# Antibody contacts on a KTSC domain

The target is a KTSC domain-containing protein from Fusobacterium, and the sequence used here may be just one domain of it. Its site spans helical surfaces, several strands and the loop leading into the C-terminal strand. The binder is an antibody Fv with heavy and light variable domains.

Target sequence: MDNIFLKNLDSELLKHLEYIPDKNILVVTFQNNNEYLYENVTSEIFETLKTAKSNPLYEYSYGKCFHRLIRSFPDVYIFHKIG

Starting Fv: VH: QVQLQESGPGLVKPSETLSLTCTVSGGSVGSEGVALGWIRQPPGKGLEWIGSIIPDGITVYNPSLKSRVTISVDTSKNQFSLKMNSMTAADTAVYYCARVGVTSSSSRRSSEYKNRRYWGQGTLVTVSS VL: QSALTQPPSVSGAPGQRVAISCTGSSANTGQLLYVHWYQQLPRTAPKLLIYGKDKRPSGVPDRFSGSQSGTSASLVITGLQPEDEADYFCQSLDPKLVMKVFGTGTKVTVL

In silico complex, binder last:
Amino acid sequence: MDNIFLKNLDSELLKHLEYIPDKNILVVTFQNNNEYLYENVTSEIFETLKTAKSNPLYEYSYGKCFHRLIRSFPDVYIFHKIG
Amino acid sequence: QVQLQESGPGLVKPSETLSLTCTVSGGSVGSEGVALGWIRQPPGKGLEWIGSIIPDGITVYNPSLKSRVTISVDTSKNQFSLKMNSMTAADTAVYYCARVGVTSSSSRRSSEYKNRRYWGQGTLVTVSS
Amino acid sequence: QSALTQPPSVSGAPGQRVAISCTGSSANTGQLLYVHWYQQLPRTAPKLLIYGKDKRPSGVPDRFSGSQSGTSASLVITGLQPEDEADYFCQSLDPKLVMKVFGTGTKVTVL
Repeated sequence: MDNIFLKNLDSELLKHLEYIPDKNILVVTFQNNNEYLYENVTSEIFETLKTAKSNPLYEYSYGKCFHRLIRSFPDVYIFHKIG
Repeated sequence: QVQLQESGPGLVKPSETLSLTCTVSGGSVGSEGVALGWIRQPPGKGLEWIGSIIPDGITVYNPSLKSRVTISVDTSKNQFSLKMNSMTAADTAVYYCARVGVTSSSSRRSSEYKNRRYWGQGTLVTVSS
Repeated sequence: QSALTQPPSVSGAPGQRVAISCTGSSANTGQLLYVHWYQQLPRTAPKLLIYGKDKRPSGVPDRFSGSQSGTSASLVITGLQPEDEADYFCQSLDPKLVMKVFGTGTKVTVL
């Protein structure tokens, strides 16, 4: 499966997303250029984040979706700072 | 070593508000990569997740409880709290606070922190006249 | 009212193997996200036993093991010992409801 790379997101928090479906890995570049790797991110979870701008549940926000869906569960989405 | 301790009343009257506080020692409530949560267990029954808060103030609640629950954090006191409105006999339970997640920034030993889950001892809250 | 289904009890003699199932509802999730297992001794807080479906924290004996496939997870205790008599429950994440979900709990009795 091909990796998916979304750059220059319309978000005050998130700058780039790279998704590696074969490994369930999400790499997040924040607007401050810090880079984090998140494990255990399934395609369903990534699709929810990818489409956050059209989802009223997350107030049409990538940042709110990322926080509520992923950062709130650090015992599921294991993270590593990589840059 | 992180330790958590619940405090608050053991008895609450029906329709009133439960207020519990969890005091954290040996670690910060504001640490990057942690989530602070509340879980309850009715006597002789299973566990129910109430909700959690992360250091940025973002909360996530069990949808069945969301309308009457507020979780907050006080970083100056190294505490986080639960308020639950409109208590009934069905809310009688042991209430636990918990802290989960990684407490390190970029350590090569981040795997050691991944398996750390800290629970308080629990406090019984009885809802009765 | 999301809950993961576990058998109410299992039993075994010392030295035997017991297994505890944890099953998600197809109506809720279709698949379980990374299951954790907790041991709860009488009148104590739950203690993490298995995380991320099959990983043991430091200090947990290797006679405890976990596995997961699809909508089901399993905790296996080999070489059952008297101190293993406790309640065991699984925990997962429901990503649609955005909530943690616990299993109904299993009492392990050592005969």

All structures and changes in binding described here come from computation, not experiment. Residues are numbered sequentially along each chain, rather than by an antibody convention. Each variant is made from and compared with the current lead, initially the starting Fv, and its mutations carry forward only if it takes over that role.

## The CDR-H2 edge and neighbouring loops

Heavy Ile54Pro/light Tyr34His is predicted to be strongly deleterious. Heavy Ile54 packs against target Arg71 and Ser72, whereas proline only grazes them. Light His34 keeps tyrosine's packing on target Asn40 and adds a hydrogen bond, but the pose shifts. Proline's short reach and constrained backbone may be responsible, although the two mutations are not separated.

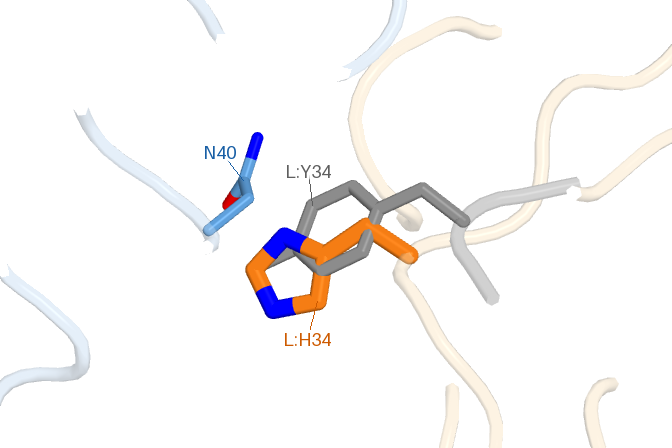
Light Tyr34His beside target Asn40, with the old side chain gray, the new one orange and target residues blue, as in all close-ups. Each close-up shows one of several predicted models, with close polar atoms joined by dashes; some don't hold up in repeat predictions, and the text doesn't count them.

Heavy Glu32Asp/Ala35Val is predicted to be neutral. The acid in CDR-H1 exchanges a hydrogen bond to target Tyr36 for a salt bridge with target Arg71, and valine packs on target Pro74 as alanine does. CDR-H3 gains contacts while heavy Trp49 leaves target Phe73, so the changes may roughly cancel.

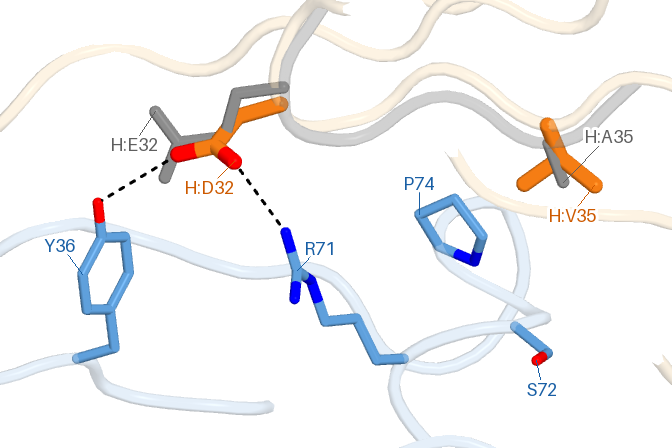
Heavy Glu32Asp/Ala35Val with target Tyr36, Arg71, Ser72 and Pro74.

The prediction for heavy Ile58Leu/Ser110Ala is deleterious. Leucine still packs on target His67, and heavy position 110 remains at the fringe of target His80. Heavy Tyr113 even gains a hydrogen bond to the target backbone. These contacts do not explain the decline.

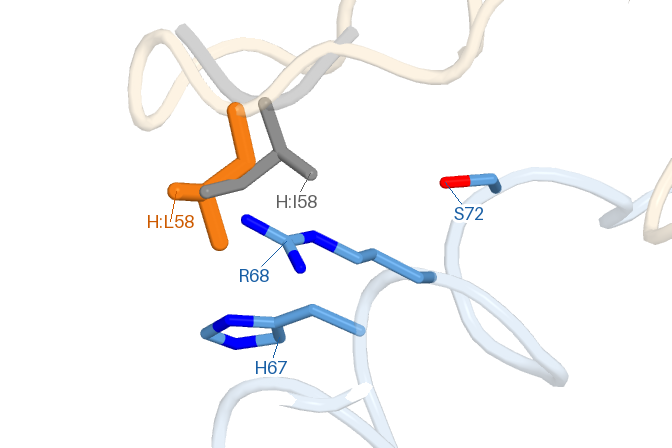
Heavy Ile58Leu near target His67, Arg68 and Ser72.

Heavy Val34His/light Leu93Asp is also predicted to be deleterious. Heavy position 34 only brushes target Pro74 with either side chain. Light Leu93, however, sits against a nonpolar patch of target Phe73, Val76 and Tyr77. Aspartate keeps only the valine contact and brings negative charge near target Asp75, whose backbone loses its hydrogen bond to light His36. Lost packing and repulsion are the likely costs.

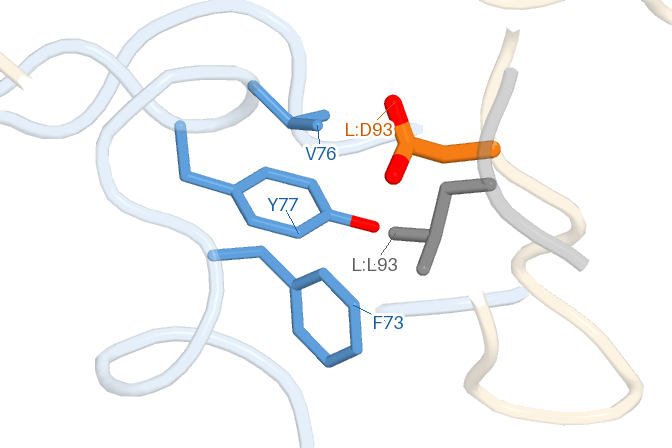
Light Leu93Asp facing target Phe73, Val76 and Tyr77.

## Around target Arg71 and Asp75

Heavy Pro55Lys/light Lys100Arg is predicted to be beneficial and becomes the current lead. Heavy Lys55 just reaches target Arg71, where proline makes no lasting contact. Light Arg100, like lysine, packs on target Phe73 and pairs with target Asp75. Heavy Glu32 switches from target Tyr36 to a salt bridge with Arg71, and light His36 loses its backbone hydrogen bond to the target. A similar switch accompanies the neutral heavy Glu32Asp variant, so the source of the gain is unclear.

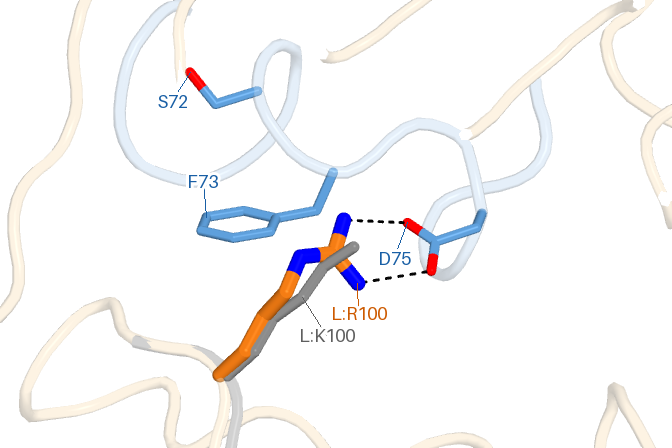
Light Lys100Arg with target Ser72, Phe73 and Asp75.

Heavy Ser52Lys/light Arg100Leu is predicted to be strongly deleterious. No reliable pose emerges, so the new contacts are unknown. Leucine cannot supply the salt bridge to target Asp75, and a long lysine may crowd the spot where serine lies close to target Ser72. Either could disrupt the interface.

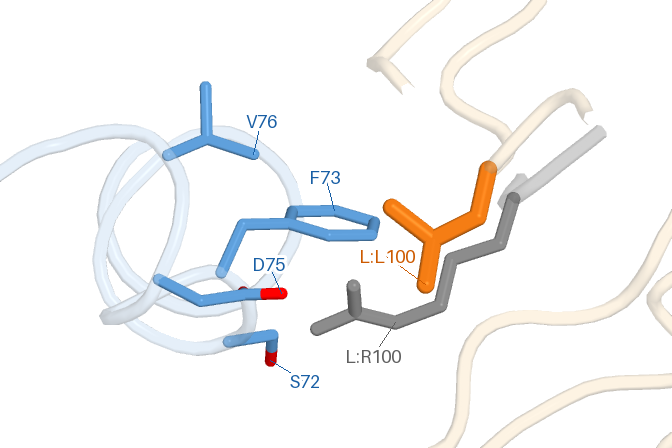
Light Arg100Leu near target Ser72, Phe73, Asp75 and Val76.

For heavy Lys55Asp/light Pro95Leu, the predicted effect is strongly deleterious. Light Leu95 retains proline's packing on target Ile45. Heavy Asp55 forms a salt bridge with target Arg71, but heavy Glu32 loses its own. With heavy Asp56 next door, another acid may simply compete for the same arginine. A new salt bridge need not be a net gain.

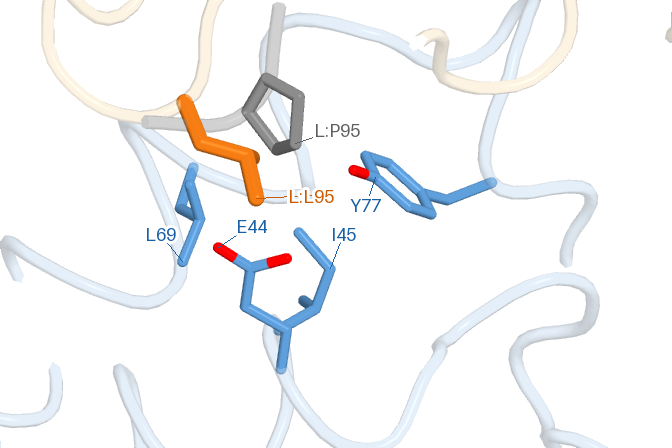
Light Pro95Leu with target Glu44, Ile45, Leu69 and Tyr77.

Heavy Ile58Gln/Ser111Ala is predicted to be deleterious. Glutamine preserves packing on target His67, though with a more polar side chain. Heavy Ser111 hydrogen-bonds to the backbone of target Pro74 and Phe79 and packs on the latter, while alanine has no persistent contact. That loss is conspicuous, but both variants replacing heavy Ile58 fare worse, so it need not be the cause.

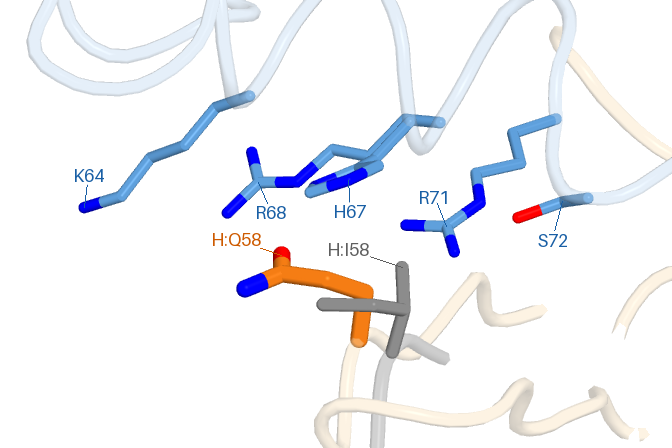
Heavy Ile58Gln among target Lys64, His67, Arg68, Arg71 and Ser72.

Heavy Glu32Trp/Asp56Tyr has a deleterious predicted effect. Tryptophan packs broadly on target Phe30, Tyr36, Arg71 and Phe79, and its backbone hydrogen-bonds to Arg71. Tyrosine merely skims target His67. Both original acids form salt bridges with Arg71, and the added aromatic surface apparently does not repay their removal.

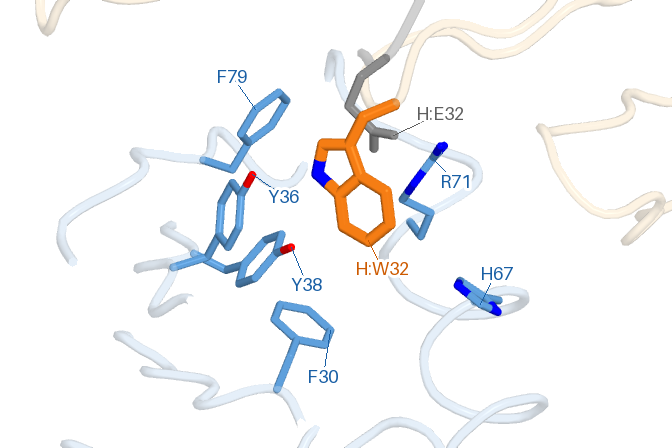
Heavy Glu32Trp with target Phe30, Tyr36, Tyr38, His67, Arg71 and Phe79.

## CDR-L3 and the surface around target Phe73

Heavy Arg109Phe/light Leu93Met is predicted to be neutral. Phenylalanine removes a positive charge near target Lys81 and keeps the backbone-to-backbone hydrogen bond to it, which needs no particular side chain. Methionine covers target Phe73, Val76 and Tyr77 as leucine does, suggesting that this patch accepts a flexible nonpolar group of similar size.

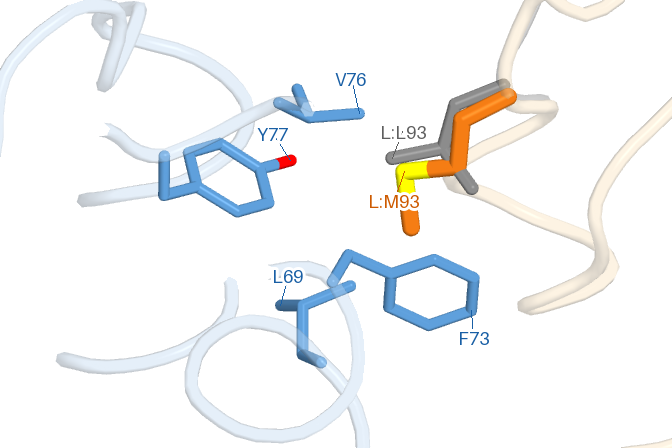
Light Leu93Met against target Leu69, Phe73, Val76 and Tyr77.

Heavy Lys55Asp/light Val98Arg is predicted to be strongly deleterious, and its pose cannot be placed with confidence. In the current lead, light Val98 packs on target Leu69 and Phe73, a greasy setting likely to suit arginine poorly. Heavy Asp55 is common to two sharply worse variants, however, and may contribute as well.

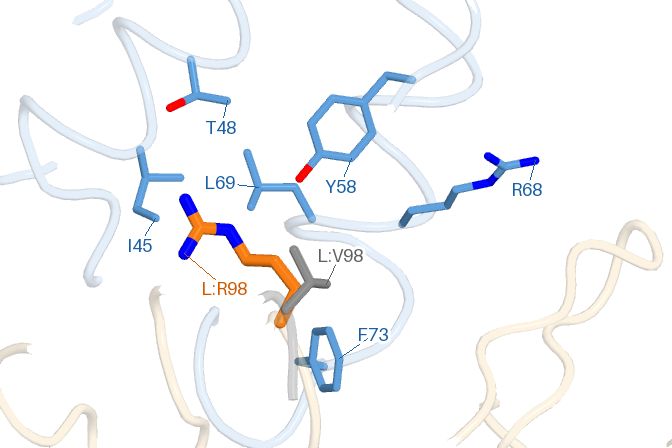
Light Val98Arg near target Ile45, Thr48, Tyr58, Arg68, Leu69 and Phe73.

A strongly deleterious effect is predicted for heavy Ile54Val/light Leu93Tyr. Valine keeps target Ser72 but no longer packs on Arg71, which now lies near the like charge of heavy Lys55. Tyrosine retains leucine's partners and hydrogen-bonds to the backbone of target Leu69, yet light Pro95 loses target Ile45. The rigid ring may displace CDR-L3 while the shorter valine loosens CDR-H2.

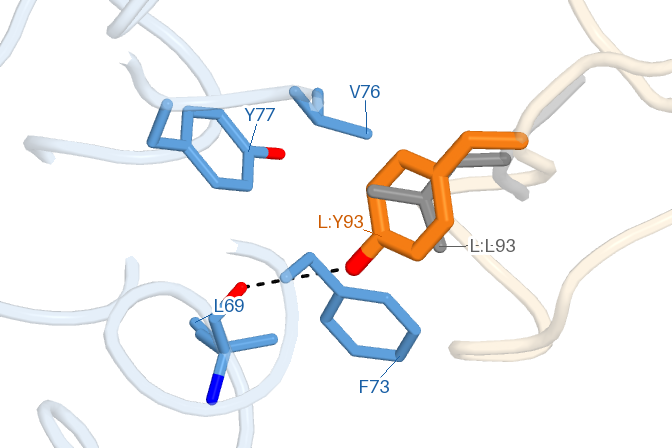
Light Leu93Tyr with target Leu69, Phe73, Val76 and Tyr77.

## CDR-H3 and the rim of the site

Heavy Ser111Ile/Glu112Gln is predicted to be neutral. Isoleucine gives up serine's hydrogen bonds to target Pro74 and Phe79 and only brushes His80, while glutamine loses glutamate's faint contact with target Ile78. Those bonds therefore look dispensable, which points toward heavy Ile58Gln as the cost in the earlier Ser111Ala pairing.

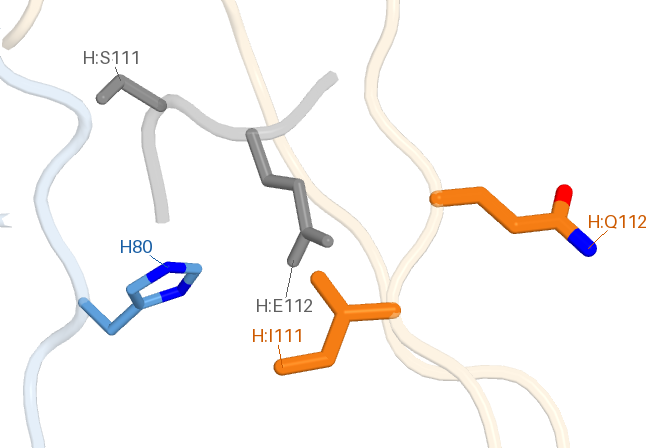
Heavy Ser111Ile/Glu112Gln near target His80, with the earlier binder superimposed on the new pose.

Heavy Asn115Leu/light Pro95Trp is predicted to be beneficial and takes over as the current lead. The broad tryptophan ring extends proline's contact with target Ile45 to neighbouring Glu44. Leucine packs on target Asp75, which asparagine does not steadily reach. Heavy Val60 gains target Phe73, and heavy Val102 gains Pro74 and Asp75. The added packing plausibly outweighs the loss of heavy Arg117's salt bridge to Asp75 and light Val98's contact with target Leu69.

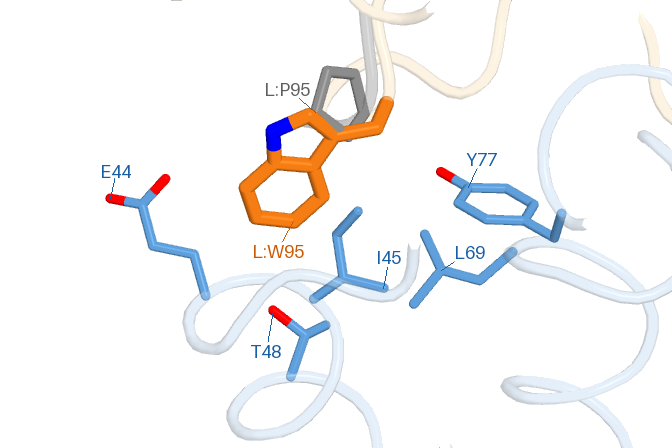
Light Pro95Trp with target Glu44, Ile45, Thr48, Leu69 and Tyr77.

The predicted outcome of heavy Ser105Asp/Leu115Thr is neutral. Aspartate loses serine's side-chain hydrogen bond to target His80 but keeps the backbone one. Threonine hardly reaches target Asp75, and heavy Arg117 recovers its salt bridge there. Leucine thus seems replaceable, hinting that light Trp95 matters more, though the restored bridge could mask a cost.

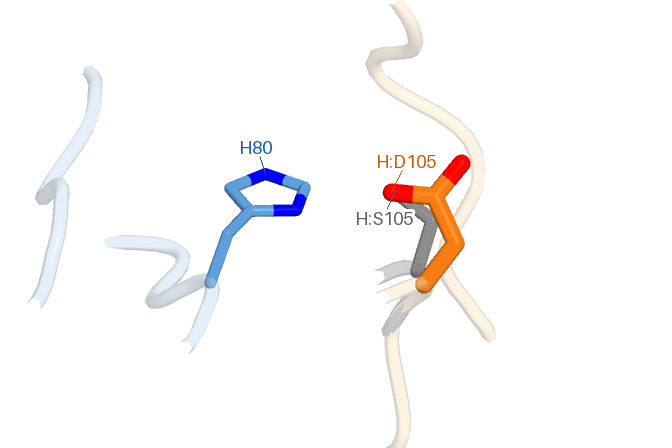
Heavy Ser105Asp beside target His80.

Heavy Val100Ser/Ser106Trp is likewise predicted to be neutral. Heavy position 100 loses a marginal contact with target Asp75. Tryptophan packs on target Leu37, His80 and Ile82, where serine only skirts Lys81 and Ile82. Other contacts rearrange, including the loss of heavy Ser105's backbone bond to His80 and heavy Ala35's packing on target Pro74. The ring seems to trade contacts rather than add to them.

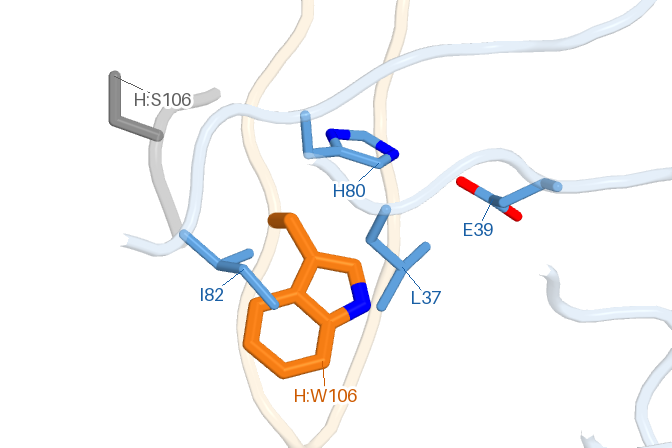
Heavy Ser106Trp with target Leu37, Glu39, His80 and Ile82, the earlier binder being superimposed on the new pose.

## The helix and strand flanking the target loop

Heavy Val60Arg/light Tyr34Glu is predicted to be strongly deleterious. Heavy Val60 packs on target Arg68, Ser72 and Phe73. Arginine loses Ser72 and sets a positive charge beside Arg68. Light Glu34 keeps tyrosine's hydrogen bond and packing at target Asn40 and also reaches Val76. Repulsion at Arg68 is the more evident liability, although losing the aromatic ring may also count.

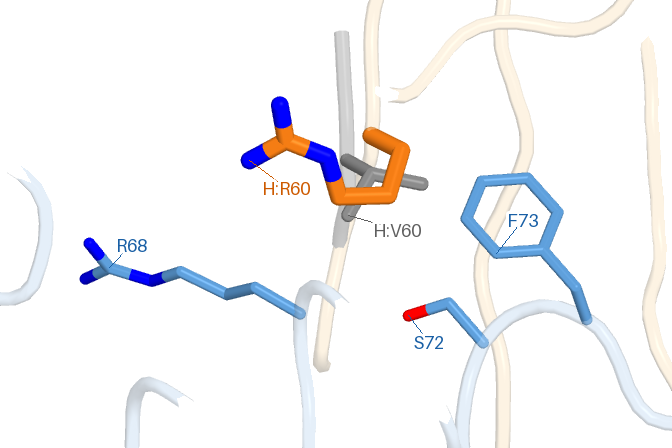
Heavy Val60Arg facing target Arg68, Ser72 and Phe73.

Heavy Ile54Val/Ser104Tyr is predicted to be deleterious. Valine again loses packing on target Arg71. Tyrosine packs on target Ile78 and His80 but forfeits serine's hydrogen bond to the backbone of Phe79. Heavy Ser105 also loses its bonds to His80, and heavy Arg108 its salt bridge to target Glu35. The bulky ring may unsettle this stretch of CDR-H3, compounding the loss in CDR-H2.

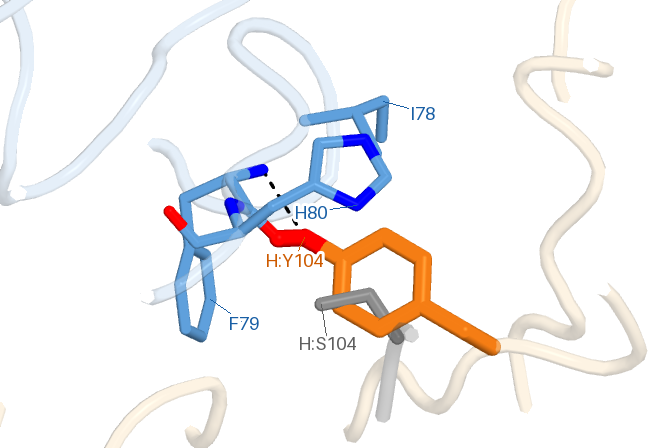
Heavy Ser104Tyr along target Ile78, Phe79 and His80.

## The whole interface

The best design carries heavy Pro55Lys/Asn115Leu and light Pro95Trp/Lys100Arg. It is predicted to be a large improvement on the starting Fv, and its interface is modelled with confidence.

Final Fv: VH: QVQLQESGPGLVKPSETLSLTCTVSGGSVGSEGVALGWIRQPPGKGLEWIGSIIKDGITVYNPSLKSRVTISVDTSKNQFSLKMNSMTAADTAVYYCARVGVTSSSSRRSSEYKLRRYWGQGTLVTVSS VL: QSALTQPPSVSGAPGQRVAISCTGSSANTGQLLYVHWYQQLPRTAPKLLIYGKDKRPSGVPDRFSGSQSGTSASLVITGLQPEDEADYFCQSLDWKLVMRVFGTGTKVTVL

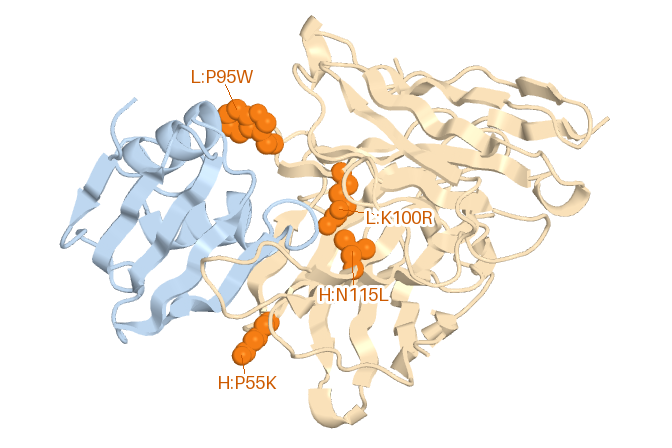
The final complex, with the target pale blue, the binder pale orange and side chains that differ from the start as orange spheres.

## What the target wants from a binder

Because mutations come in pairs, preferences at single positions are inferences. The predictions favor nonpolar coverage of target Phe73, Val76 and Tyr77, with leucine or methionine at light 93 and valine at light 98 and heavy 60. They also favor tryptophan at light 95 over target Glu44 and Ile45, and isoleucine at heavy 54 and 58 against the helix bearing His67, Arg71 and Ser72.

Among charged contacts, the predictions favor acids at heavy 32 and 56 for target Arg71, and a basic residue at light 100 for target Asp75. Along target Phe79 and His80, a small hydrogen-bonding residue at heavy 104 appears useful, whereas heavy 105, 106, 109, 111 and 115 tolerate some substitutions.

The predictions argue against an extra acid at heavy 55, a shorter residue at heavy 54, lysine at heavy 52, and aspartate or tyrosine at light 93. Charge at heavy 60 or light 98 also looks risky, as does aromatic bulk that comes at the expense of the salt bridges to target Arg71.